Substitutions in a minibinder directed at GH10839

The starting design was a 90-residue minibinder that laid its second strand alongside a strand of GH10839, a protein from Diptera, and rested its first helix against a tryptophan-rich target helix. All structures and binding effects described here were computed, and none was measured.

Target sequence: MEQNHTDIFSEISALDPAFPLFYLNAGIIKHLSKDDAEFVDVIHTDAWHYGAPFSTGTADFWPNGGTAPQPGCQNEMLNPIDLCSHQRSWWFWAESVSDRFPEKFNAVAAENWILFMLNVKKPDKAVMGHYCPTTARGNYYLQTNGETPFARGEKGLTYMYM

Starting binder sequence: MNDAAFEFVERLQEALENGTFEEFVEEVLRNADDDEDGAAVYAYPAPSSSPLTLPSAVAVRREKKDTGKRWAYLGINVGGYLLVFREPYD

The two are predicted to dock like this:
């Protein structure tokens, strides 16, 4: 695993990381470490349950508020150990890198999820997932669909009663 | 159209839901050498190797400065394995 680190740039997307194990469960990227990455973005989908309830990255994304049940995971209300919302984090990322889906996970800065739902937003925008710009900073919010394609593009920037 | 990351997640989800995860891992291990320059999936025993461990995931983007070649990785720790999907991207 010895490499010339000056020839490699790494950007990390943490996918609904668990609070106490976030950096210990990074698996194959242990050699990259958080100290080697200049930018870490986070996708929260099951905060307060399996995922951390607070900002942990350079930029943090909170699709649908970052909590369960995520849209399309309604069965979690009948089975609270269901992983549907937690697993949404890698579904969103996989969709974001796929050429099949033309819409992006457009997201917008806001003070919190409640204010986003009231359409009180800041001007800063960023895309969640693979194409997240390394200039993104702070907390970003968006709404997604409950099934593929999850991304709503520009429509996801404005909360819509669904 | 490149859909390999999404197809990997679809197959993984189906295997987890249908109780065929071990069969899925065996297939990944059989096919580990198939495409050095394209999309590939690998499986490794997880460092803590417990099926009861909460699944976790991370994605990584890398660019080699000397060639400009860019790689996307999706690592998912589930079912006692670290599954690694990788593909080139522009």
């Amino acid at each position: 695993m010895e490499q010339n680190h000056t020839d490699i740039f790494s950007e990390i997307s943490a996918l609904d990381p668990a609070f106490p194990l976030f950096y210990l469960n990074a698996g194959i990227i242990k050699h990259l470490s958080k100290d080697d990455a200049e930018f870490v973005d986070v996708i929260h989908t099951d905060a307060w349950h399996y995922g951390a309830p607070f900002s942990t990255g350079t930029a943090d994304f909170w699709p649908n508020g970052g909590t369960a049940p995520q849209p399309g995971c309604q069965n979690e209300m009948l089975n609270p150990i269901d992983l549907c919302s937690h697993q949404r984090s890698w579904w969103f990322w996989a969709e974001s890198v796929s050429d099949r889906f033309p819409e992006k996970f457009n997201a917008v800065a806001a003070e919190n999820w409640i204010l986003f739902m009231l359409n009180v937003k800041k001007p800063d925008k960023a895309v969640m997932g693979h194409y997240c710009p390394t200039t993104a900073r702070g907390n970003y919010y968006l709404q997604t669909n409950g099934e593929t394609p999850f991304a709503r593009g520009e429509k996801g920037l404005t909360y819509m009663y669904m | 159209m490149n859909d390999a990351a999404f197809e990997f997640v679809e197959r993984l989800q189906e295997a987890l839901e249908n109780g065929t995860f071990e069969e899925f891992v065996e297939e990944v291990l059989r096919n580990a050498d198939d495409d050095e320059d394209g999309a590939a999936v690998y499986a490794y025993p997880a460092p803590s190797s417990s099926p009861l461990t909460l699944p976790s995931a991370v994605a990584v983007r890398r660019e080699k400065k000397d060639t400009g070649k860019r790689w996307a990785y999706l690592g998912i720790n589930v079912g006692g394995y670290l599954l690694v999907f990788r593909e080139p991207y522009d």

Binder A57, A59 and R61 formed backbone hydrogen bonds with target L15, S13 and E11. Binder F6 and V9 lay against target W91 and A94, while the binder's N terminus met the target loop around D99. Each variant was built on the current lead, initially this design, and compared with it.

Variant 1 combined L54->Q and P55->F in a binder loop. The leucine had touched target Y50 and H86, and the proline target L83, H86 and W90. Against the current lead, the pair was predicted to lose on binding. Glutamine made no lasting contact and phenylalanine missed W90, suggesting that both fitted this largely aromatic patch less well.

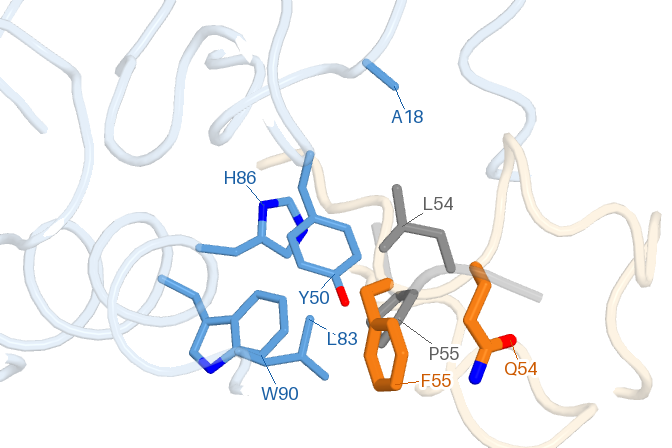
L54->Q and P55->F near target Y50, H86 and W90, with old side chains gray, new ones orange and target residues blue. Only one of the repeated predictions is pictured each time, with dashes for its possible hydrogen bonds; some don't hold up in repeat predictions, and the text doesn't count them.

Variant 2 carried M1->R, Y44->D and L74->Y. The methionine had contacted target D99 and R100, the tyrosine had grazed target I28, and the leucine had rested on target W93. The complex was predicted to be far looser than with the current lead. No reliable placement emerged, so contacts could not identify the cause, although tyrosine may have crowded W93.

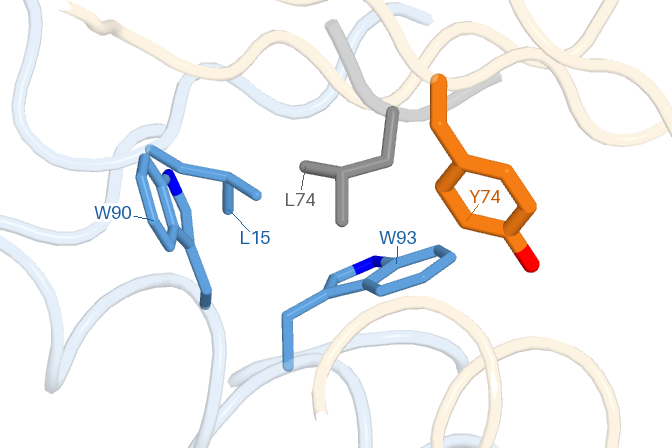
L74->Y with target L15, W90 and W93.

Variant 3 introduced A5->V, A59->G and V78->I. Binder A5 had touched target A94, A59 had paired with target S13 and touched target W93, and V78 had no persistent contact. Our calculations indicated that the set favored complex formation, and it became the current lead. Valine retained A94, isoleucine remained off the interface, and glycine kept the backbone bond while leaving W93. Removing a methyl group may have let the strands settle together, but no substitution was isolated.

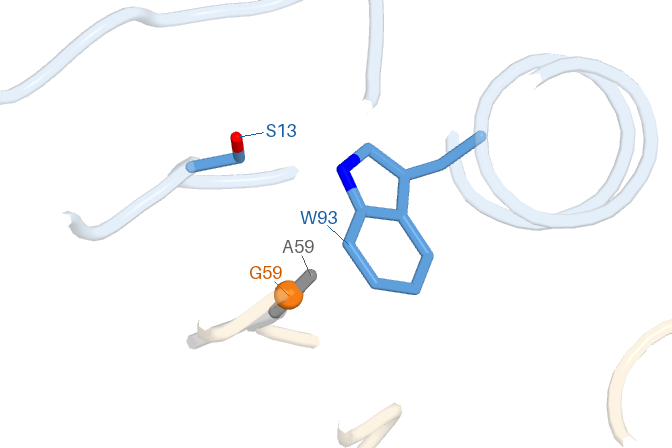
A59->G with target S13 and W93.

Variant 4 comprised N2->D, L54->R and E63->A. The asparagine had hydrogen-bonded through its backbone to target S98 and D99, the leucine had touched target Y50 and H86, and the glutamate had paired with the backbone of target F9. Against the current lead, it was predicted to lose heavily. Arginine kept only Y50, and the backbone bonds at positions 2 and 63 disappeared. Repulsion between the new aspartate and target D99 plausibly contributed.

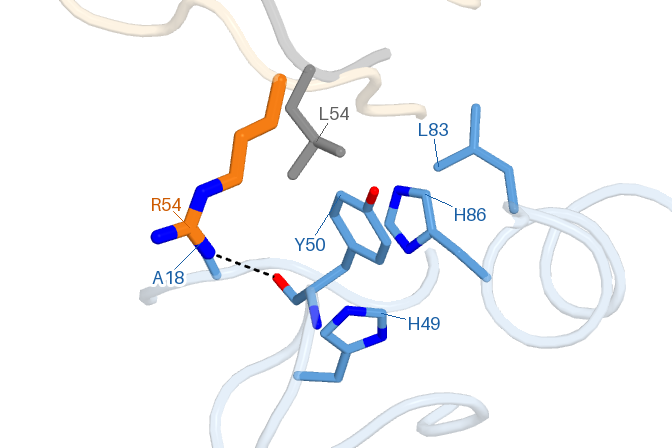
L54->R with target Y50, L83 and H86.

Variant 5 contained F6->Q, A57->L and V84->Y. The phenylalanine had nestled among target W91, A94, E95, R100, F101 and T148, the alanine had sat against target L15 and W90, and the valine had no stable contact in this lead. The modelled complex was much looser, and the binder could not be positioned with confidence. Losing the ring from its pocket was one possible cause, and crowding at position 57 another.

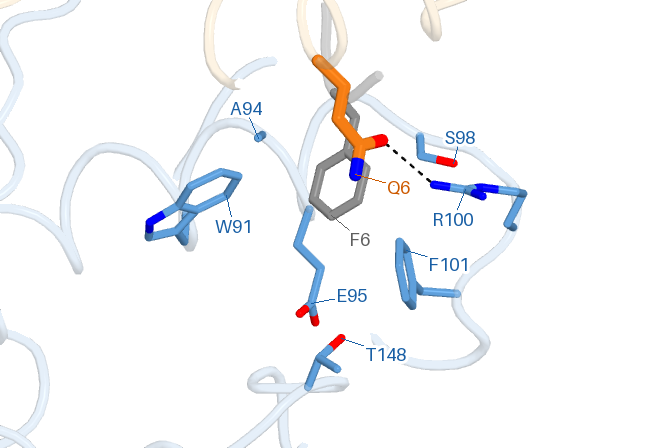
F6->Q with target W91, R100 and F101.

Variant 6 paired N2->D, beside target D99, with R61->D. The arginine had formed a salt bridge with target E11 and hydrogen bonds to the backbone of target H130 and C132. Calculations indicated that the pair strongly disfavored complex formation. The binder shifted, and both aspartates made only glancing contacts. Each introduced negative charge at a site with an acidic target residue, which probably opposed association.

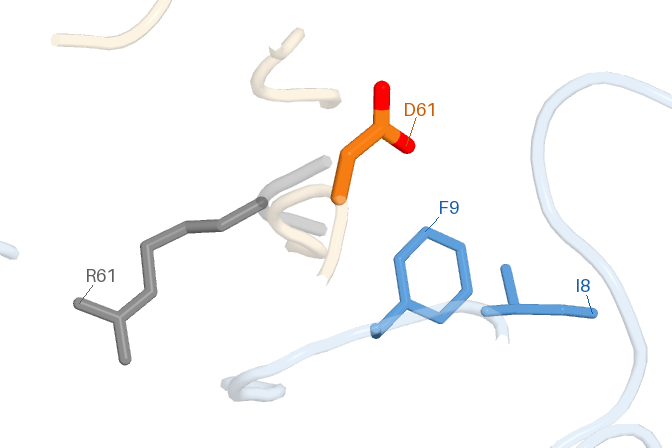
R61->D with target I8 and F9, the old binder overlaid on the new pose.

Variant 7 combined L74->Y and E87->P. The leucine had contacted target W90 and W93, and the glutamate target V97. Against the current lead, the predicted loss in binding was large. As in variant 2, tyrosine at position 74 came with no dependable binding geometry, suggesting limited room by the tryptophans. Proline, which lacks a backbone NH, could also have disrupted the binder's fourth strand.

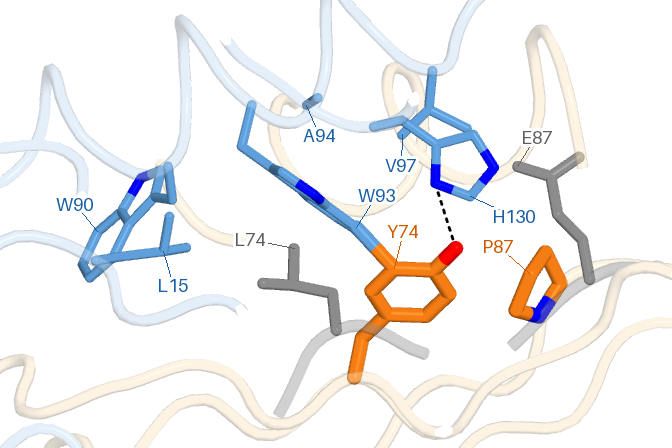
L74->Y and E87->P with target W90, W93 and V97.

Variant 8 carried M1->G, F6->T and V58->I. The methionine had brushed target D99, the phenylalanine had filled the pocket by target W91, and the valine had skimmed target I12, I29 and nearby residues. The complex was expected to be looser. Glycine lost contact, whereas isoleucine engaged I12 and I29. Threonine touched target A94 and hydrogen-bonded to target R100, but probably could not replace the ring's broad nonpolar surface.

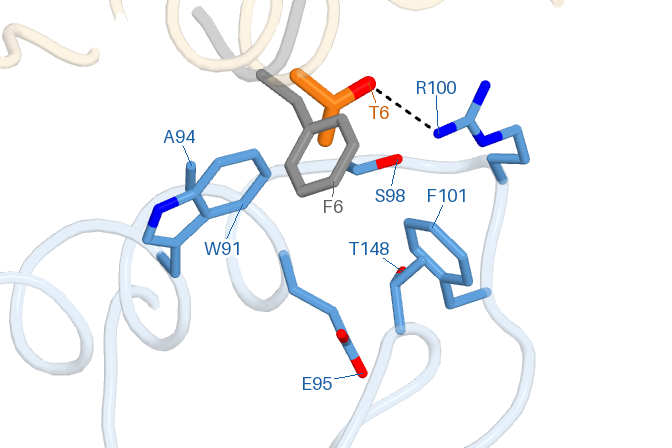
F6->T with target W91, A94 and R100.

Variant 9 introduced R62->M, K65->V and I76->M. The arginine had contacted target I8 and the backbone of target L32, the lysine had paired with target D7, and the isoleucine had touched target W90. Calculations indicated a roughly neutral effect on complex formation, so the lead was retained. M62 made only faint contacts, V65 lay against target T6, D7 and I8, and M76 kept W90. A new salt bridge from binder K64 to D7 may have offset the lost hydrogen bonds.

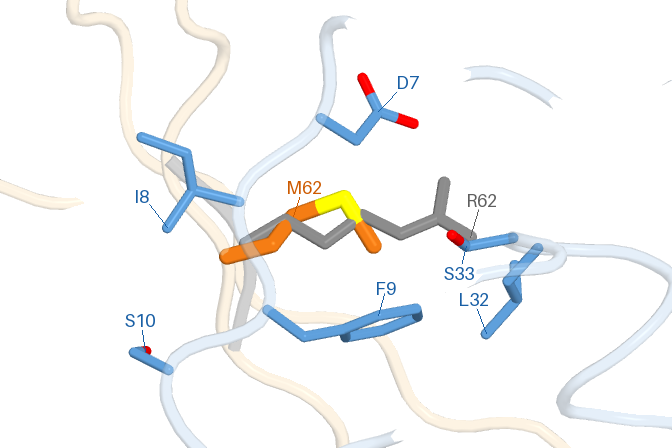
R62->M with target I8, S10 and L32.

Variant 10 comprised M1->N, G59->H and K65->Q. The methionine had grazed target D99, while the glycine and lysine had made backbone bonds to target S13 and D7, respectively. Against the current lead, it was predicted to lose by a wide margin. Histidine kept the S13 bond and met target W93, but the binder moved, N1 lost contact and Q65 nearly did. The ring may have been too bulky beside W93.

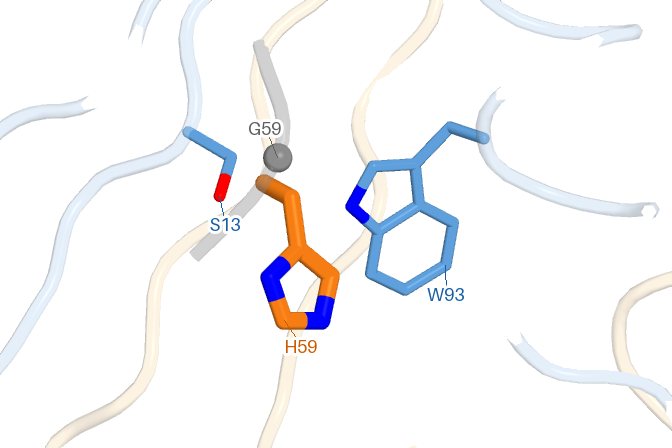
G59->H with target S13 and W93.

Variant 11 contained N2->R, V41->Y and G75->K. Only the asparagine had made steady contact, with target S98 and D99. The predicted complex was tighter, and this variant became the current lead. Arginine preserved the backbone bonds and added a salt bridge to D99 and hydrogen bonds to target Y131 and the backbone of target V97. Tyrosine stayed clear of the target, and lysine only brushed target N4. Charge complementarity offered a plausible but unisolated explanation.

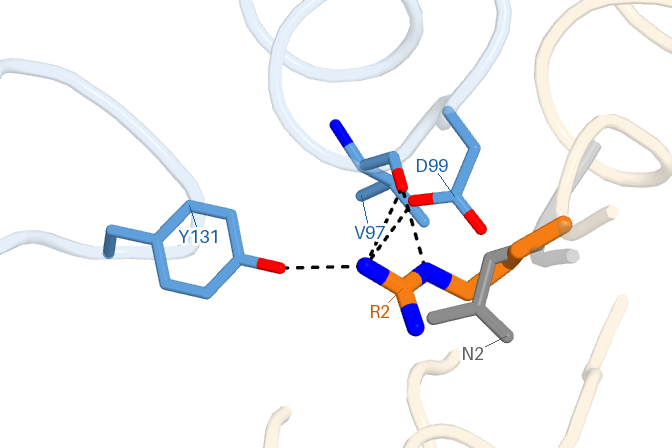
N2->R with target V97, D99 and Y131.

Variant 12 combined R2->N, Y44->M and K75->R. The arginine had engaged target V97, S98, D99 and Y131, the tyrosine had no lasting contact, and the lysine had grazed target N4. Calculations indicated that the set was about neutral toward complex formation, and it was not kept. Asparagine held D99 without the salt bridge, and neither other residue engaged the target. R2 thus seemed dispensable here, although a new contact between binder Y89 and target Y131 may have compensated.

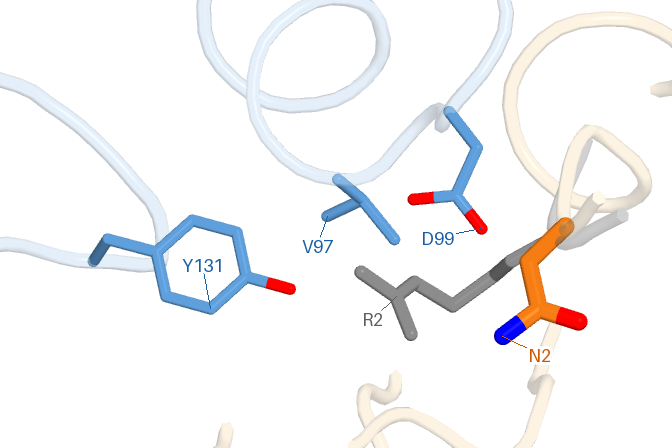
R2->N with target V97, D99 and Y131.

Variant 13 carried V5->I, L54->R and R61->F. The valine had touched target A94 and the leucine target Y50 and H86, while the arginine had formed salt bridges with target E11 and D41. It was predicted to tie with the current lead, which stood. Isoleucine added target W93, and R54 contacted target A18 and hydrogen-bonded to the Y50 backbone. Phenylalanine kept the strand pairing and lay against target W93, V97 and H130, so nonpolar contact may have replaced the charged interactions.

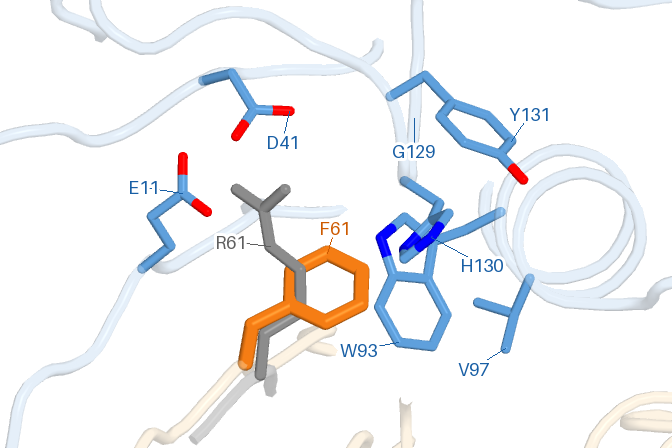
R61->F with target E11, W93, V97 and H130.

Variant 14 introduced R2->N, G59->A and K75->I. The arginine had bridged to target D99, the glycine had paired with target S13, and the lysine had skimmed target N4. The computed complex was far looser. Asparagine retained backbone bonds to D99, alanine touched target W93, and isoleucine met target I28 and I29. Because variant 12 had tolerated R2->N, suspicion fell on the other substitutions, with crowding at position 59 consistent with variants 3 and 10.

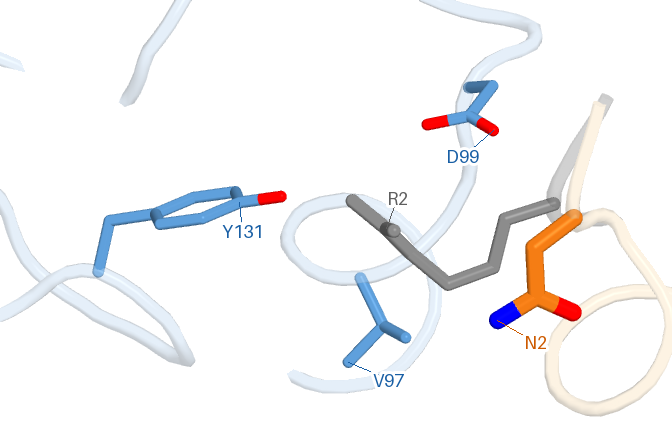
R2->N alongside target V97, D99 and Y131.

Variant 15 paired E14->A in the first helix with F85->V in the fourth strand. Neither original residue had steadily touched the target. Calculations indicated that the pair favored complex formation, making it the current lead. Neither replacement reached the target, although binder K65 gained contact with target D7. The contacts did not readily explain the improvement, which may have arisen within the binder's fold.

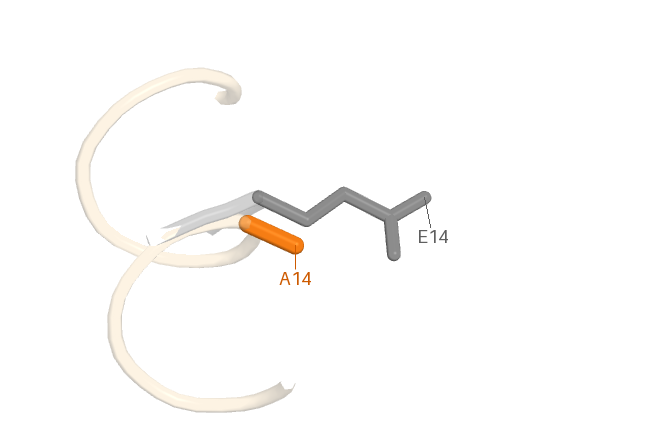
E14->A, with no target residue near enough to be drawn.

Variant 16 comprised A57->V and R61->G. The alanine had contacted target L15 and W90, the arginine target E11, H130 and C132, and both had contributed to strand pairing. Against the current lead, a large loss in binding was predicted. Valine still touched L15 and W90, but glycine scarcely reached the target. The binder shifted and lost its backbone bonds at positions 57, 59 and 61. Removing the long side chain or crowding position 57 could have unseated the strand.

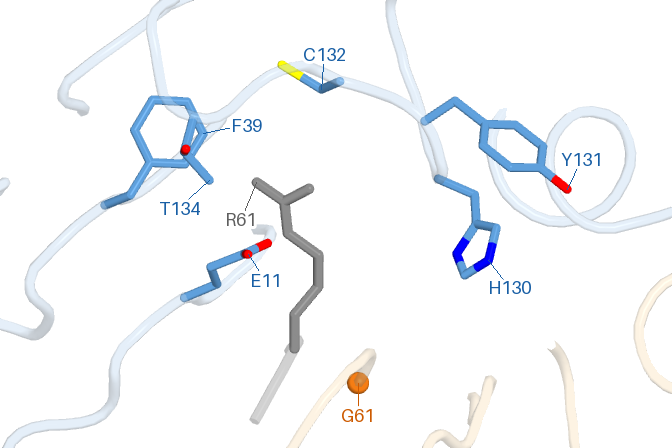
R61->G with target E11, H130 and C132.

Variant 17 contained F6->K, V9->Y and K75->Q. The phenylalanine had occupied its pocket, the valine had touched target W90, W91 and A94, and the lysine now rested on target I28. The complex was predicted to be much looser. K6 hydrogen-bonded to target T148 but missed target R100 and F101, tyrosine lost A94, and glutamine disengaged. A flexible, charged chain probably suited the pocket less well than a ring.

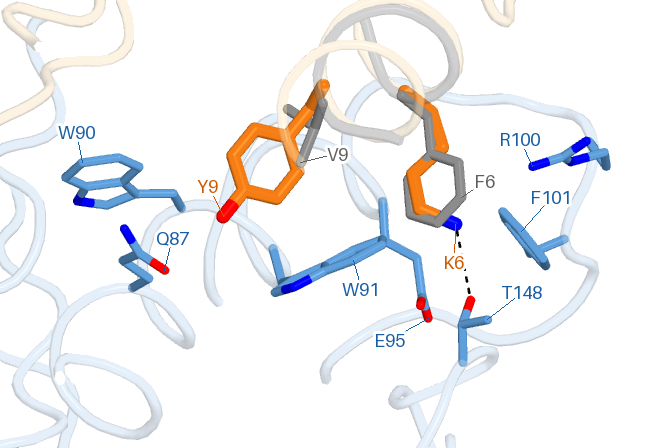
F6->K and V9->Y with target W90, W91, F101 and T148.

Variant 18 combined R2->E, F6->N and T53->I. The arginine had bridged to target D99, the phenylalanine had filled the pocket by target W91 and F101, and the threonine had no stable contact. Calculations indicated that the set disfavored complex formation. Glutamate and isoleucine made no lasting contacts, and asparagine kept only F101. Repulsion from D99 and an underfilled pocket were both plausible causes.

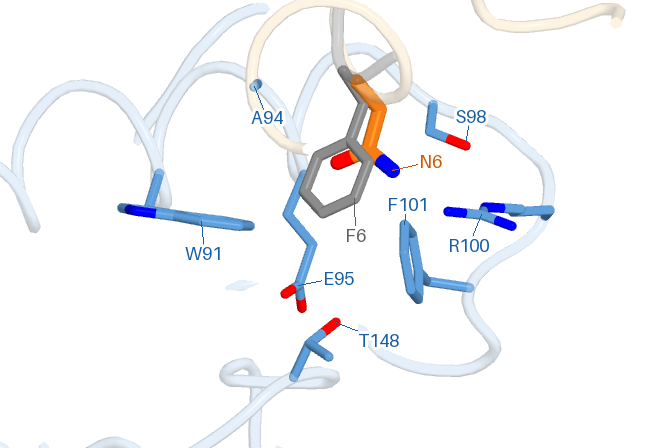
F6->N with target W91, R100 and F101.

The best design overall was variant 15, carrying N2->R, A5->V, E14->A, V41->Y, A59->G, G75->K, V78->I and F85->V. Its interface was modelled with confidence, and its predicted binding was far better than that of the starting design.

Final binder sequence: MRDAVFEFVERLQAALENGTFEEFVEEVLRNADDDEDGAAYYAYPAPSSSPLTLPSAVGVRREKKDTGKRWAYLKINIGGYLLVVREPYD

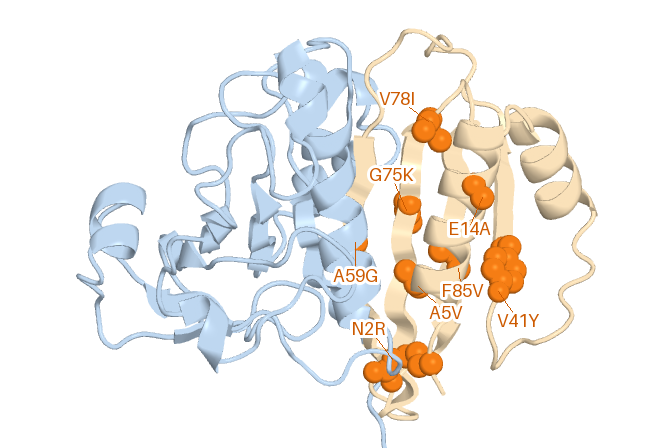
The final complex, with the target pale blue, the binder pale orange and side chains differing from the start as orange spheres.

Although substitutions were never tested singly, the predictions favored a consistent interface. On the helix, they favored phenylalanine at binder position 6, among target W91, R100 and F101, flanked by compact aliphatic residues at 5 and 9. Along the paired strand, they favored alanine at 57, glycine at 59 beside target W93, and a large residue at 61, either arginine reaching target E11 or phenylalanine covering the neighboring nonpolar surface. Leads retained P55 and L74 near the target tryptophans, with arginine or asparagine at position 2 beside target D99. The predictions argued against polar replacements at 6, acidic residues at 2 or 61, glycine at 61, added bulk at 57 or 59, and tyrosine at 74.